The target was the anti-anti-sigma factor of Novispirillum itersonii.

Target sequence: MDYTVTSSGDTRTASLKGRLTFQEQRLFRTLIEDMFSEAAARYVIDLKQVEYIDSSGLGMLLIARKRAQQAKAVIALTNVPANARETFTTARFEDLFEISG

Starting antibody Fv, with heavy (HC) and light (LC) chains each numbered sequentially: VH: DVQLQESGPSLVKPSQTLSLTCSVTGDVGFYGAWSWIRKFPGNRLEYMGYVLNDVITFYNPSLKSRISITRDTSKNQYYLDLNSVTTEDTATYYCANVNSGYWGQGTLVTVSA VL: DIVLTQSPATLSVTPGNSVSLSCRASQSVYILLHWYQQKSHESPRLLIKYASELESGIPSRFRGRGRGTRFRLSINSVETEDFGMYFCQQHNLLTITFGGGTKLEIK

In silico complex, binder last:
Amino acid sequence: MDYTVTSSGDTRTASLKGRLTFQEQRLFRTLIEDMFSEAAARYVIDLKQVEYIDSSGLGMLLIARKRAQQAKAVIALTNVPANARETFTTARFEDLFEISG
Amino acid sequence: DVQLQESGPSLVKPSQTLSLTCSVTGDVGFYGAWSWIRKFPGNRLEYMGYVLNDVITFYNPSLKSRISITRDTSKNQYYLDLNSVTTEDTATYYCANVNSGYWGQGTLVTVSA
Amino acid sequence: DIVLTQSPATLSVTPGNSVSLSCRASQSVYILLHWYQQKSHESPRLLIKYASELESGIPSRFRGRGRGTRFRLSINSVETEDFGMYFCQQHNLLTITFGGGTKLEIK
């Protein structure tokens, strides 16, 4: 997994690439530290280039949400991978994240 | 590394609730799907359910009326409650994170009068 | 829900020969299909993750392949330590499903 973090206005966006799976937990912790190193009103995780996500990946997204709540900021997900779409609907992730794409 | 260990009774009477605890040690084992899986006599494995972090649970539809899985992150533990057991619930019960390959040693639970 | 069908149910082999085990999913699981070995009185041991990725510490004689609904586990030059049960497993984020298993036994 690779990532980049960019800022535009009051929004910080983490663009992820590859797989968001169990083996990426250490890198994801680094991503979270980078993403939240600067204050923002809105944090976005862009999954456009993520091929697959497993249950560890879902758990990582929930950790990012917890961090955004602590910062009193909006958390959003864009371009949810195909393998996670049914789970997002069934678990009502749109009640937990702002979802687009 | 992550280690998982099951604990609880080895004998439960029919109609009672089977309650098991999974104790997790290690740093990276607290994210993702914390599962309960059982092996019946005859080597058939059945997924029972999992808790995603401590927020969302997913259950095997065949068990959803009888099962509860919960997690206490302060103790690094998660739990299985299986209500109204019968002799058909006799199995070796495992706690596991299946995609990471971390499994407990398993605990045999016999349901018998 | 997703059903995993493993075949054959039992495979008898002389050590040194190679074998191939099959797992078919009732609907696509992409590459989210994993292979486990379970020997008597032991916990399941992860062999292959994400269809084809060898788990650390697993001998290179194990190889997985497949995508979608059809998956295979190959064991080149079976060793005596390889006898036991083999399960495929999928995790579609809603459920976890195991196949019925293939018993690999000595001929």
């Amino acid at each position: 997994m690779d990532y980049t973090v960019t800022s535009s206005g009051d929004t910080r966006t983490a663009s992820l690439k590859g797989r968001l799976t169990f083996q990426e937990q250490r890198l994801f912790r680094t991503l979270i530290e980078d993403m939240f190193s600067e204050a923002a009103a809105r944090y976005v995780i862009d999954l456009k280039q993520v091929e697959y996500i497993d249950s560890s990946g879902l758990g990582m997204l929930l950790i990012a949400r917890k961090r955004a709540q602590q910062a009193k900021a909006v958390i959003a997900l864009t371009n949810v991978p195909a393998n996670a779409r049914e789970t997002f609907t069934t678990a009502r992730f749109e009640d937990l994240f702002e979802i687009s794409g | 590394d992550v280690q998982l260990q099951e604990s609880g009774p080895s004998l439960v009477k029919p109609s009672q609730t089977l309650s098991l605890t999974c104790s997790v040690t290690g740093d990276v084992g607290f994210y993702g799907a914390w599962s309960w899986i059982r092996k019946f006599p005859g080597n058939r494995l059945e997924y029972m359910g999992y808790v995603l972090n401590d927020v969302i649970t997913f259950y095997n539809p065949s068990l959803k009326s009888r099962i509860s899985i919960t997690r206490d992150t302060s103790k690094n533990q998660y739990y299985l409650d299986l209500n109204s057991v019968t002799t058909e619930d006799t199995a070796t019960y495992y706690c596991a994170n299946v995609n990471s390959g971390y499994w407990g040693q398993g605990t045999l639970v016999t349901v018998s009068a | 829900d997703i059903v995993l069908t493993q075949s054959p149910a039992t495979l008898s082999v002389t050590p040194g020969n190679s074998v191939s085990l099959s797992c078919r999913a009732s609907q696509s699981v992409y590459i989210l299909l994993h292979w486990y070995q379970q020997k008597s009185h032991e916990s399941p041991r992860l062999l292959i993750k994400y269809a084809s990725e060898l788990e650390s510490g697993i001998p290179s004689r194990f190889r997985g392949r497949g995508r979608g609904t059809r998956f295979r586990l190959s064991i080149n030059s079976v060793e005596t330590e390889d006898f036991g049960m083999y399960f495929c497993q999928q995790h579609n984020l809603l459920t976890i499903t195991f196949g019925g298993g293939t018993k690999l036994e000595i001929k």

All structures and effects described here were computed, not measured by experiment.

## Candidate 1

With HC leucine 52 to alanine, isoleucine 56 to methionine and asparagine 99 to arginine, predicted association deteriorated sharply. Leu52 had packed against target Ser55, Leu58, Gly59 and Leu62, and Ile56 against target Ala91 and Phe93. Stripping back Leu52 may have cost hydrophobic contact, but no reliable pose emerged to show it.

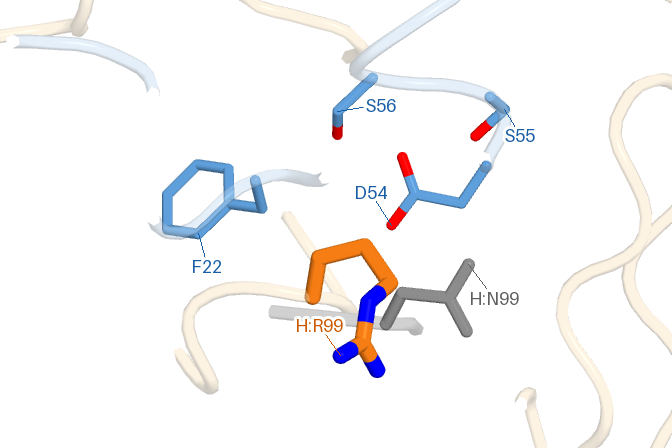
HC asparagine 99 to arginine near target Phe22, Asp54, Ser55 and Ser56, with the old side chain gray, the new orange and the target blue. Dashes in these pictures mark polar contacts in a single prediction; only those that persist from model to model count as bonds in the text.

## Candidate 2

When HC leucine 52 to tryptophan, HC tyrosine 102 to isoleucine and LC glutamate 53 to lysine were introduced, the modelled complex was far weaker. Again the pose was uncertain. Tryptophan may have crowded the Leu52 site, while lysine put a positive charge where Glu53 had paired with target Arg19.

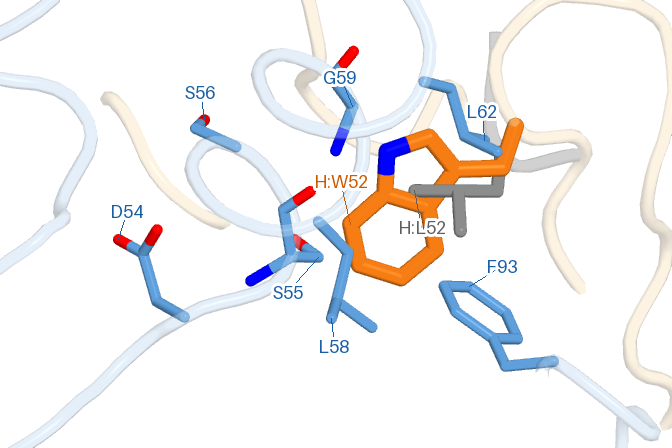
HC leucine 52 to tryptophan, overlaid on the earlier pose, beside target Ser55, Leu58, Gly59 and Leu62.

## Candidate 3

Binding was evaluated for HC valine 28 to leucine, LC leucine 32 to valine and LC leucine 93 to valine, which together left predicted binding about level. HC Leu28 reached target Phe22, and LC Val32 still met target Tyr52. LC Val93 kept target Asp54, Leu58 and Thr87 but lost Ala84. Gains and losses may have balanced, and the starting sequence remained the working design.

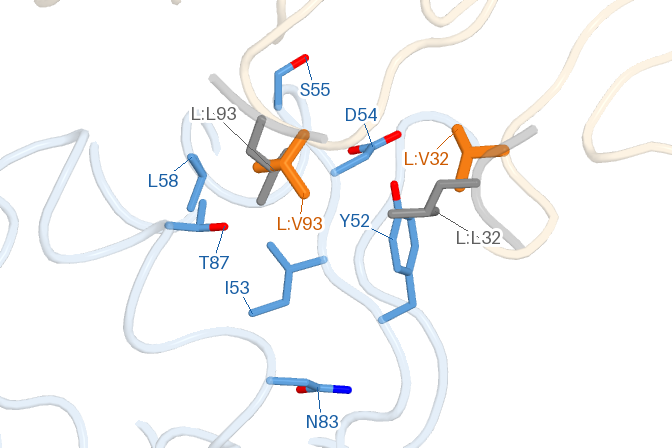
LC leucine 93 to valine and leucine 32 to valine among target Tyr52, Asp54, Leu58 and Thr87.

## Candidate 4

With HC asparagine 99 to lysine, HC serine 100 to valine and LC leucine 93 to tyrosine, predicted association fell steeply. Lys99 gained a salt bridge to target Asp54, and Val100 stayed against target Phe22. Tyr93, however, traded target Leu58 and Ala84 for Tyr52 and Ile53, suggesting that its ring fitted the leucine site poorly.

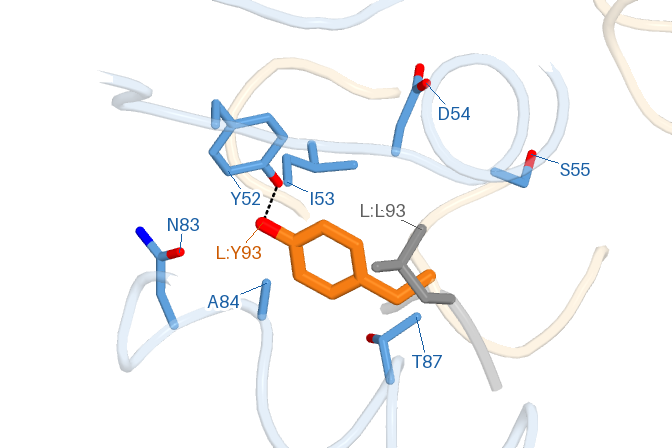
LC leucine 93 to tyrosine near target Tyr52, Ile53, Asp54 and Thr87.

## Candidate 5

When HC glycine 29 to serine, HC tyrosine 31 to phenylalanine and LC isoleucine 31 to lysine were introduced, the modelled complex was much tighter. Tyr31 had rested on target Gln25 and Ile63, whereas Phe31 met target Phe22 and made a backbone hydrogen bond with Ser56. Neighboring HC Phe30 gained target Gln25 and Arg29, so the loop may have seated better, although Ser29 made little contact. LC Lys31 stayed on target Tyr52, and LC Arg67 gained a salt bridge to target Glu51. All three substitutions entered the working design.

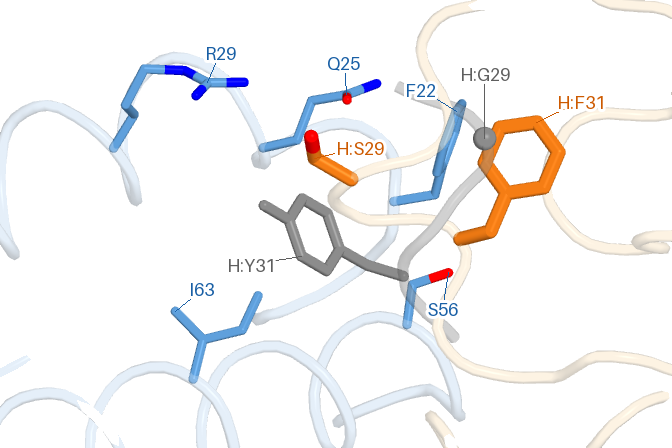
HC tyrosine 31 to phenylalanine and glycine 29 to serine near target Phe22, Gln25, Arg29, Ser56 and Ile63.

## Candidate 6

Binding was evaluated for LC tyrosine 50 to asparagine and leucine 93 to isoleucine, which hurt predicted binding badly. Asn50 lost the tyrosine's packing on target Thr21 and Gln23 and its hydrogen bond to Asp54. Leu93 had nestled among target Ile53 to Ser55, Leu58, Asn83, Ala84 and Thr87, but Ile93 only grazed Thr87. Either loss could have been responsible.

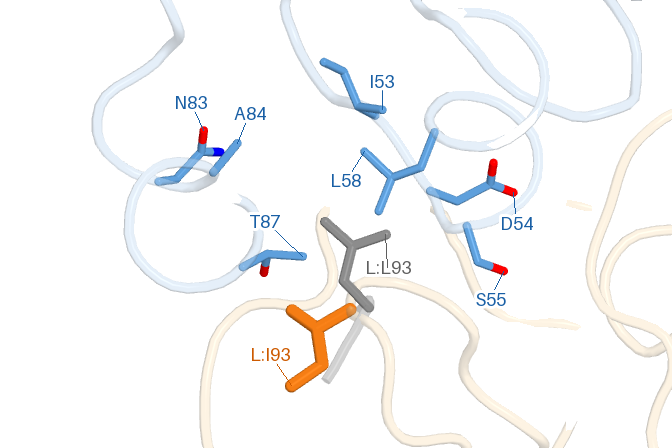
LC leucine 93 to isoleucine among target Asp54, Leu58, Ala84 and Thr87.

## Candidate 7

With HC phenylalanine 30 to tyrosine and asparagine 53 to histidine, predicted association seemed to hold. Tyr30 lost target Met60 but kept Gln25, Phe28, Arg29 and Ile63, while His53 preserved the hydrogen bond to the backbone of target Gly59. Similar chemistry apparently served at both positions. Neither substitution was kept.

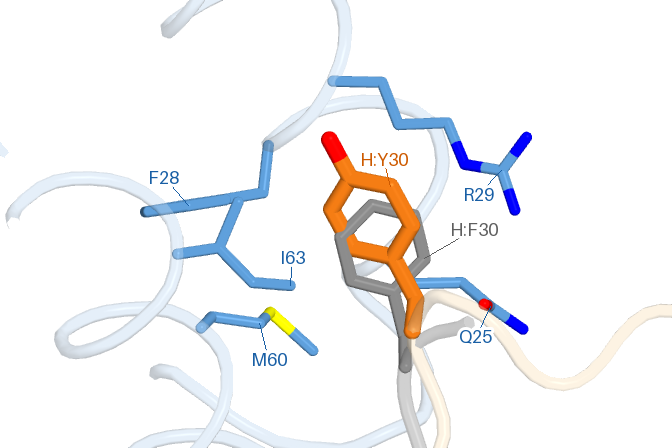
HC phenylalanine 30 to tyrosine beside target Gln25, Phe28, Arg29, Met60 and Ile63.

## Candidate 8

When HC serine 100 to phenylalanine and LC leucine 93 to tryptophan were introduced, the modelled complex was much weaker. Phe100 still met target Phe22. Trp93 reached target Leu47, Pro81 and Phe88, but HC Ile56 and Phe58 both left target Ala91. The added bulk may have displaced the antibody.

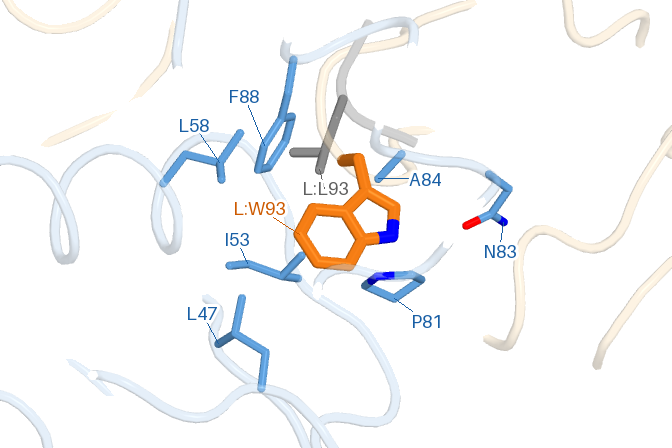
LC leucine 93 to tryptophan, with the old binder overlaid on the new pose, near target Leu47, Ile53, Pro81 and Phe88.

## Candidate 9

Binding was evaluated for LC asparagine 92 to glutamine and leucine 93 to methionine, which greatly reduced predicted binding. The longer Gln92 lost the hydrogen bond to target Asn83, and Met93 made no stable contact. This stretch of loop seemed to depend on shape as well as chemical class.

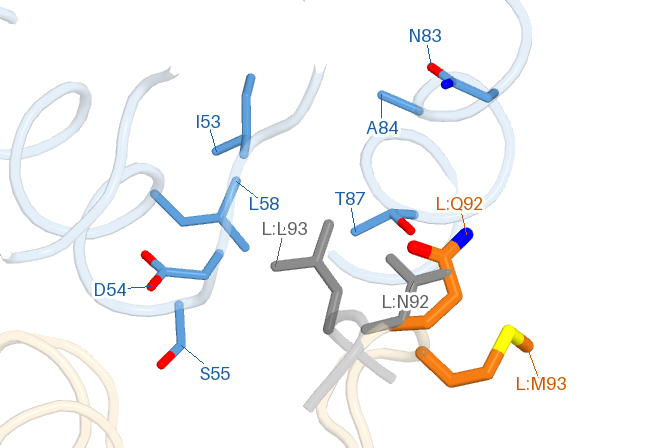
LC leucine 93 to methionine and asparagine 92 to glutamine near target Leu58, Asn83, Ala84 and Thr87.

## Candidate 10

With HC phenylalanine 30 to leucine and alanine 33 to methionine, predicted association deteriorated markedly. Leu30 kept target Gln25 and Arg29 but lost Phe28, Met60 and Ile63, probably lacking the ring's breadth. Met33 packed on target Ser55, perhaps at the expense of HC Tyr50, which lost that contact.

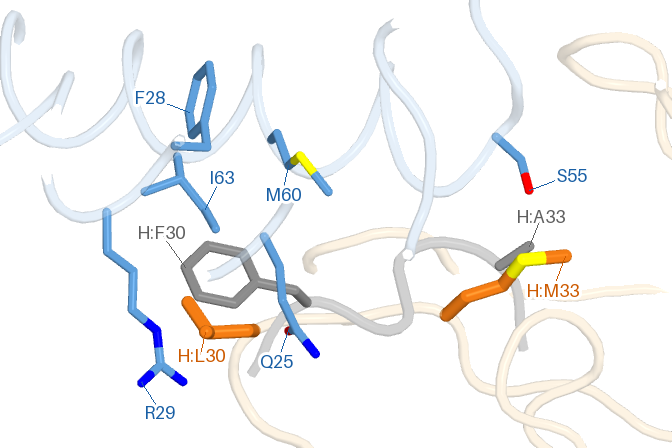
HC phenylalanine 30 to leucine and alanine 33 to methionine near target Phe28, Ser55, Met60 and Ile63.

## Candidate 11

When HC phenylalanine 30 to alanine and LC asparagine 92 to glutamate were introduced, the modelled complex was far weaker. Ala30 merely brushed target Ile63, leaving the ring's site largely empty. Glu92, like glutamine before it, lost the hydrogen bond to target Asn83, possibly through its extra length.

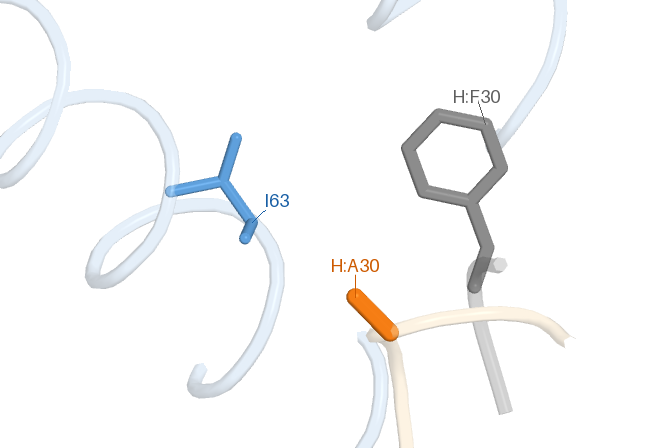
HC phenylalanine 30 to alanine near target Ile63, with the old binder overlaid on the new pose.

## Candidate 12

Binding was evaluated for HC phenylalanine 31 to isoleucine, HC isoleucine 56 to phenylalanine and LC lysine 31 to proline, which severely hurt predicted binding. Ile31 left target Phe22 for Ser56, Gly59, Met60 and Ile63. Phe56 lost target Phe93, while Pro31 stayed on target Tyr52. The new contacts apparently did not compensate for those lost with the target's aromatic rings.

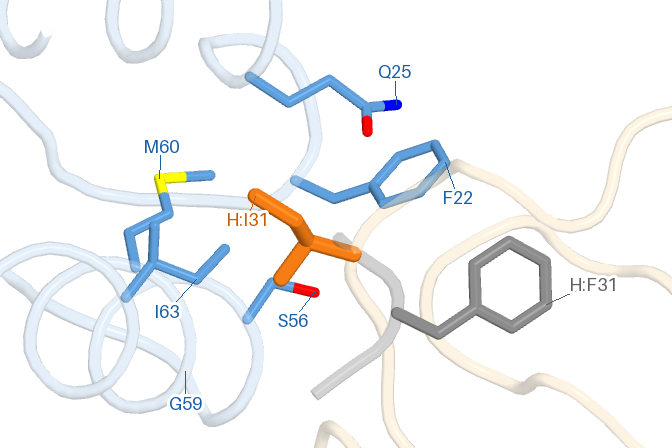
HC phenylalanine 31 to isoleucine among target Phe22, Ser56, Met60 and Ile63.

## Candidate 13

With HC glycine 32 to tyrosine and LC lysine 31 to leucine, predicted association declined. Leu31 kept target Tyr52. Where glycine had made little contact, Tyr32 packed widely and hydrogen-bonded to target Gln25. However, HC Phe30 lost target Ile63 and HC Phe31 lost its bond to target Ser56, suggesting that the new ring competed with its neighbors.

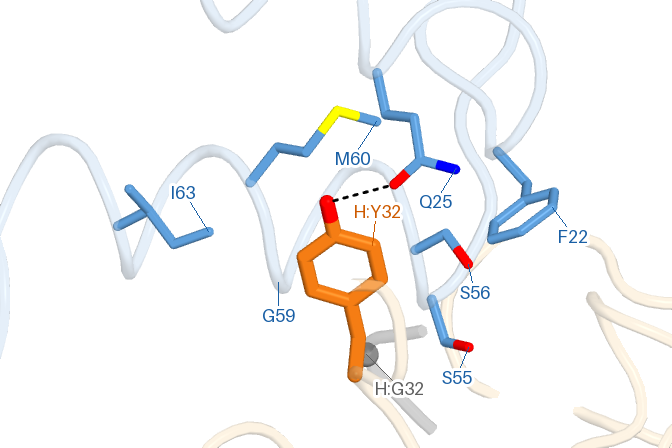
HC glycine 32 to tyrosine among target Phe22, Gln25, Ser56, Met60 and Ile63.

## Candidate 14

When HC serine 100 to alanine and LC histidine 91 to isoleucine were introduced, the modelled complex was tighter. Ala100 stayed on target Phe22, whose ring may prefer a small nonpolar partner. Ile91 gave up the histidine's hydrogen bond to target Ser55, so the contacts did not readily explain the gain. Both substitutions joined the working design.

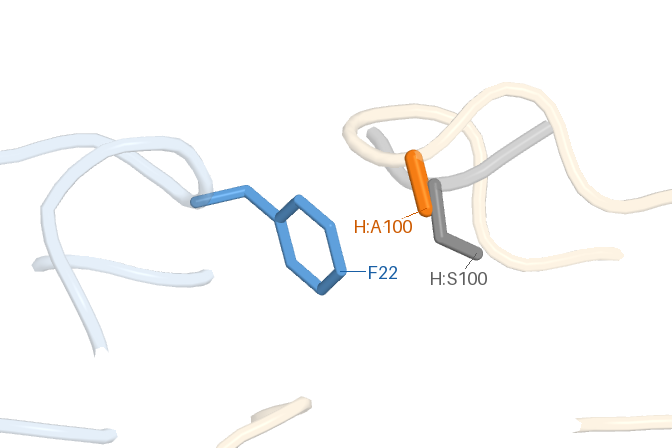
HC serine 100 to alanine beside target Phe22.

## Candidate 15

Binding was evaluated for HC phenylalanine 30 to aspartate and LC threonine 95 to serine, which hurt predicted binding. Asp30 lost the ring's packing without pairing with target Arg29, and HC Asp27 lost its salt bridge to that arginine. Neither residue at LC 95 made steady contact, so Asp30 was the likelier cause.

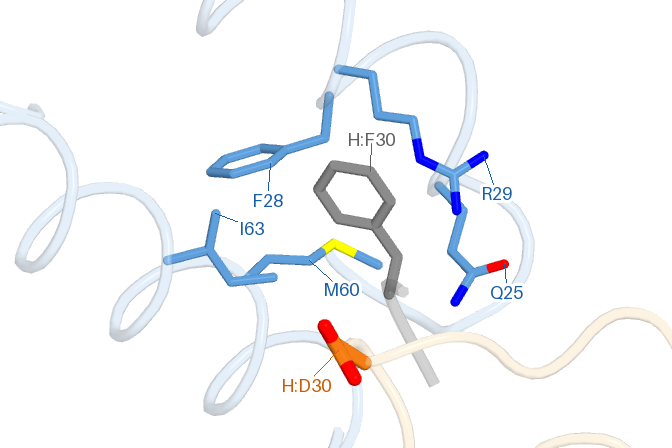
HC phenylalanine 30 to aspartate near target Gln25, Arg29, Met60 and Ile63.

## Final design and target preferences

Candidate 14 was the best overall, with a confidently modelled interface and predicted binding far better than the start. It carried HC Ser29, Phe31 and Ala100, and LC Lys31 and Ile91.

Final sequence: VH: DVQLQESGPSLVKPSQTLSLTCSVTGDVSFFGAWSWIRKFPGNRLEYMGYVLNDVITFYNPSLKSRISITRDTSKNQYYLDLNSVTTEDTATYYCANVNAGYWGQGTLVTVSA VL: DIVLTQSPATLSVTPGNSVSLSCRASQSVYKLLHWYQQKSHESPRLLIKYASELESGIPSRFRGRGRGTRFRLSINSVETEDFGMYFCQQINLLTITFGGGTKLEIK

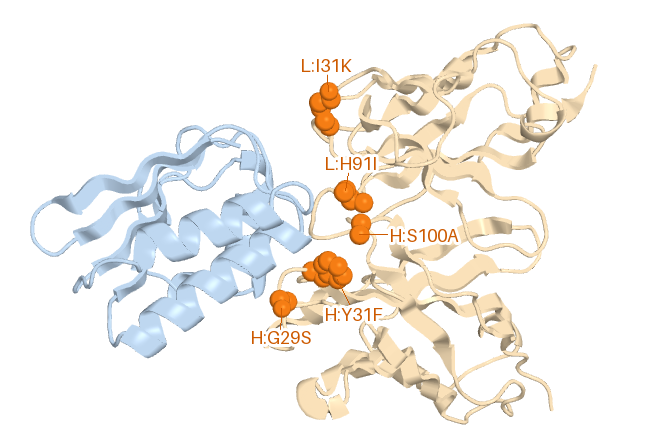
The final complex, with the target pale blue, the binder pale orange and side chains differing from the start as orange spheres.

The predictions favored an aromatic ring at HC 30, against target Gln25, Arg29, Met60 and Ile63, with phenylalanine at HC 31 and a small residue at HC 100 against target Phe22. At LC 93 they favored leucine, between target Asp54, Leu58, Ala84 and Thr87; valine was the only replacement in a candidate that held level.

The best model also retained aliphatic HC Leu52 and Ile56 on the target's hydrophobic helical surface, and hydrogen bonds from HC Asn99, LC Tyr50 and LC Asn92 to target Ser55, Asp54 and Asn83, respectively. HC Asp27, LC Glu53 and LC Arg67 complemented target Arg29, Arg19 and Glu51.

The predictions argued against nonaromatic residues at HC 30, bulk at HC 32 and 33, longer side chains at LC 92, and large rings at LC 93, even when these added contacts. Because every candidate combined substitutions, each preference remained an inference.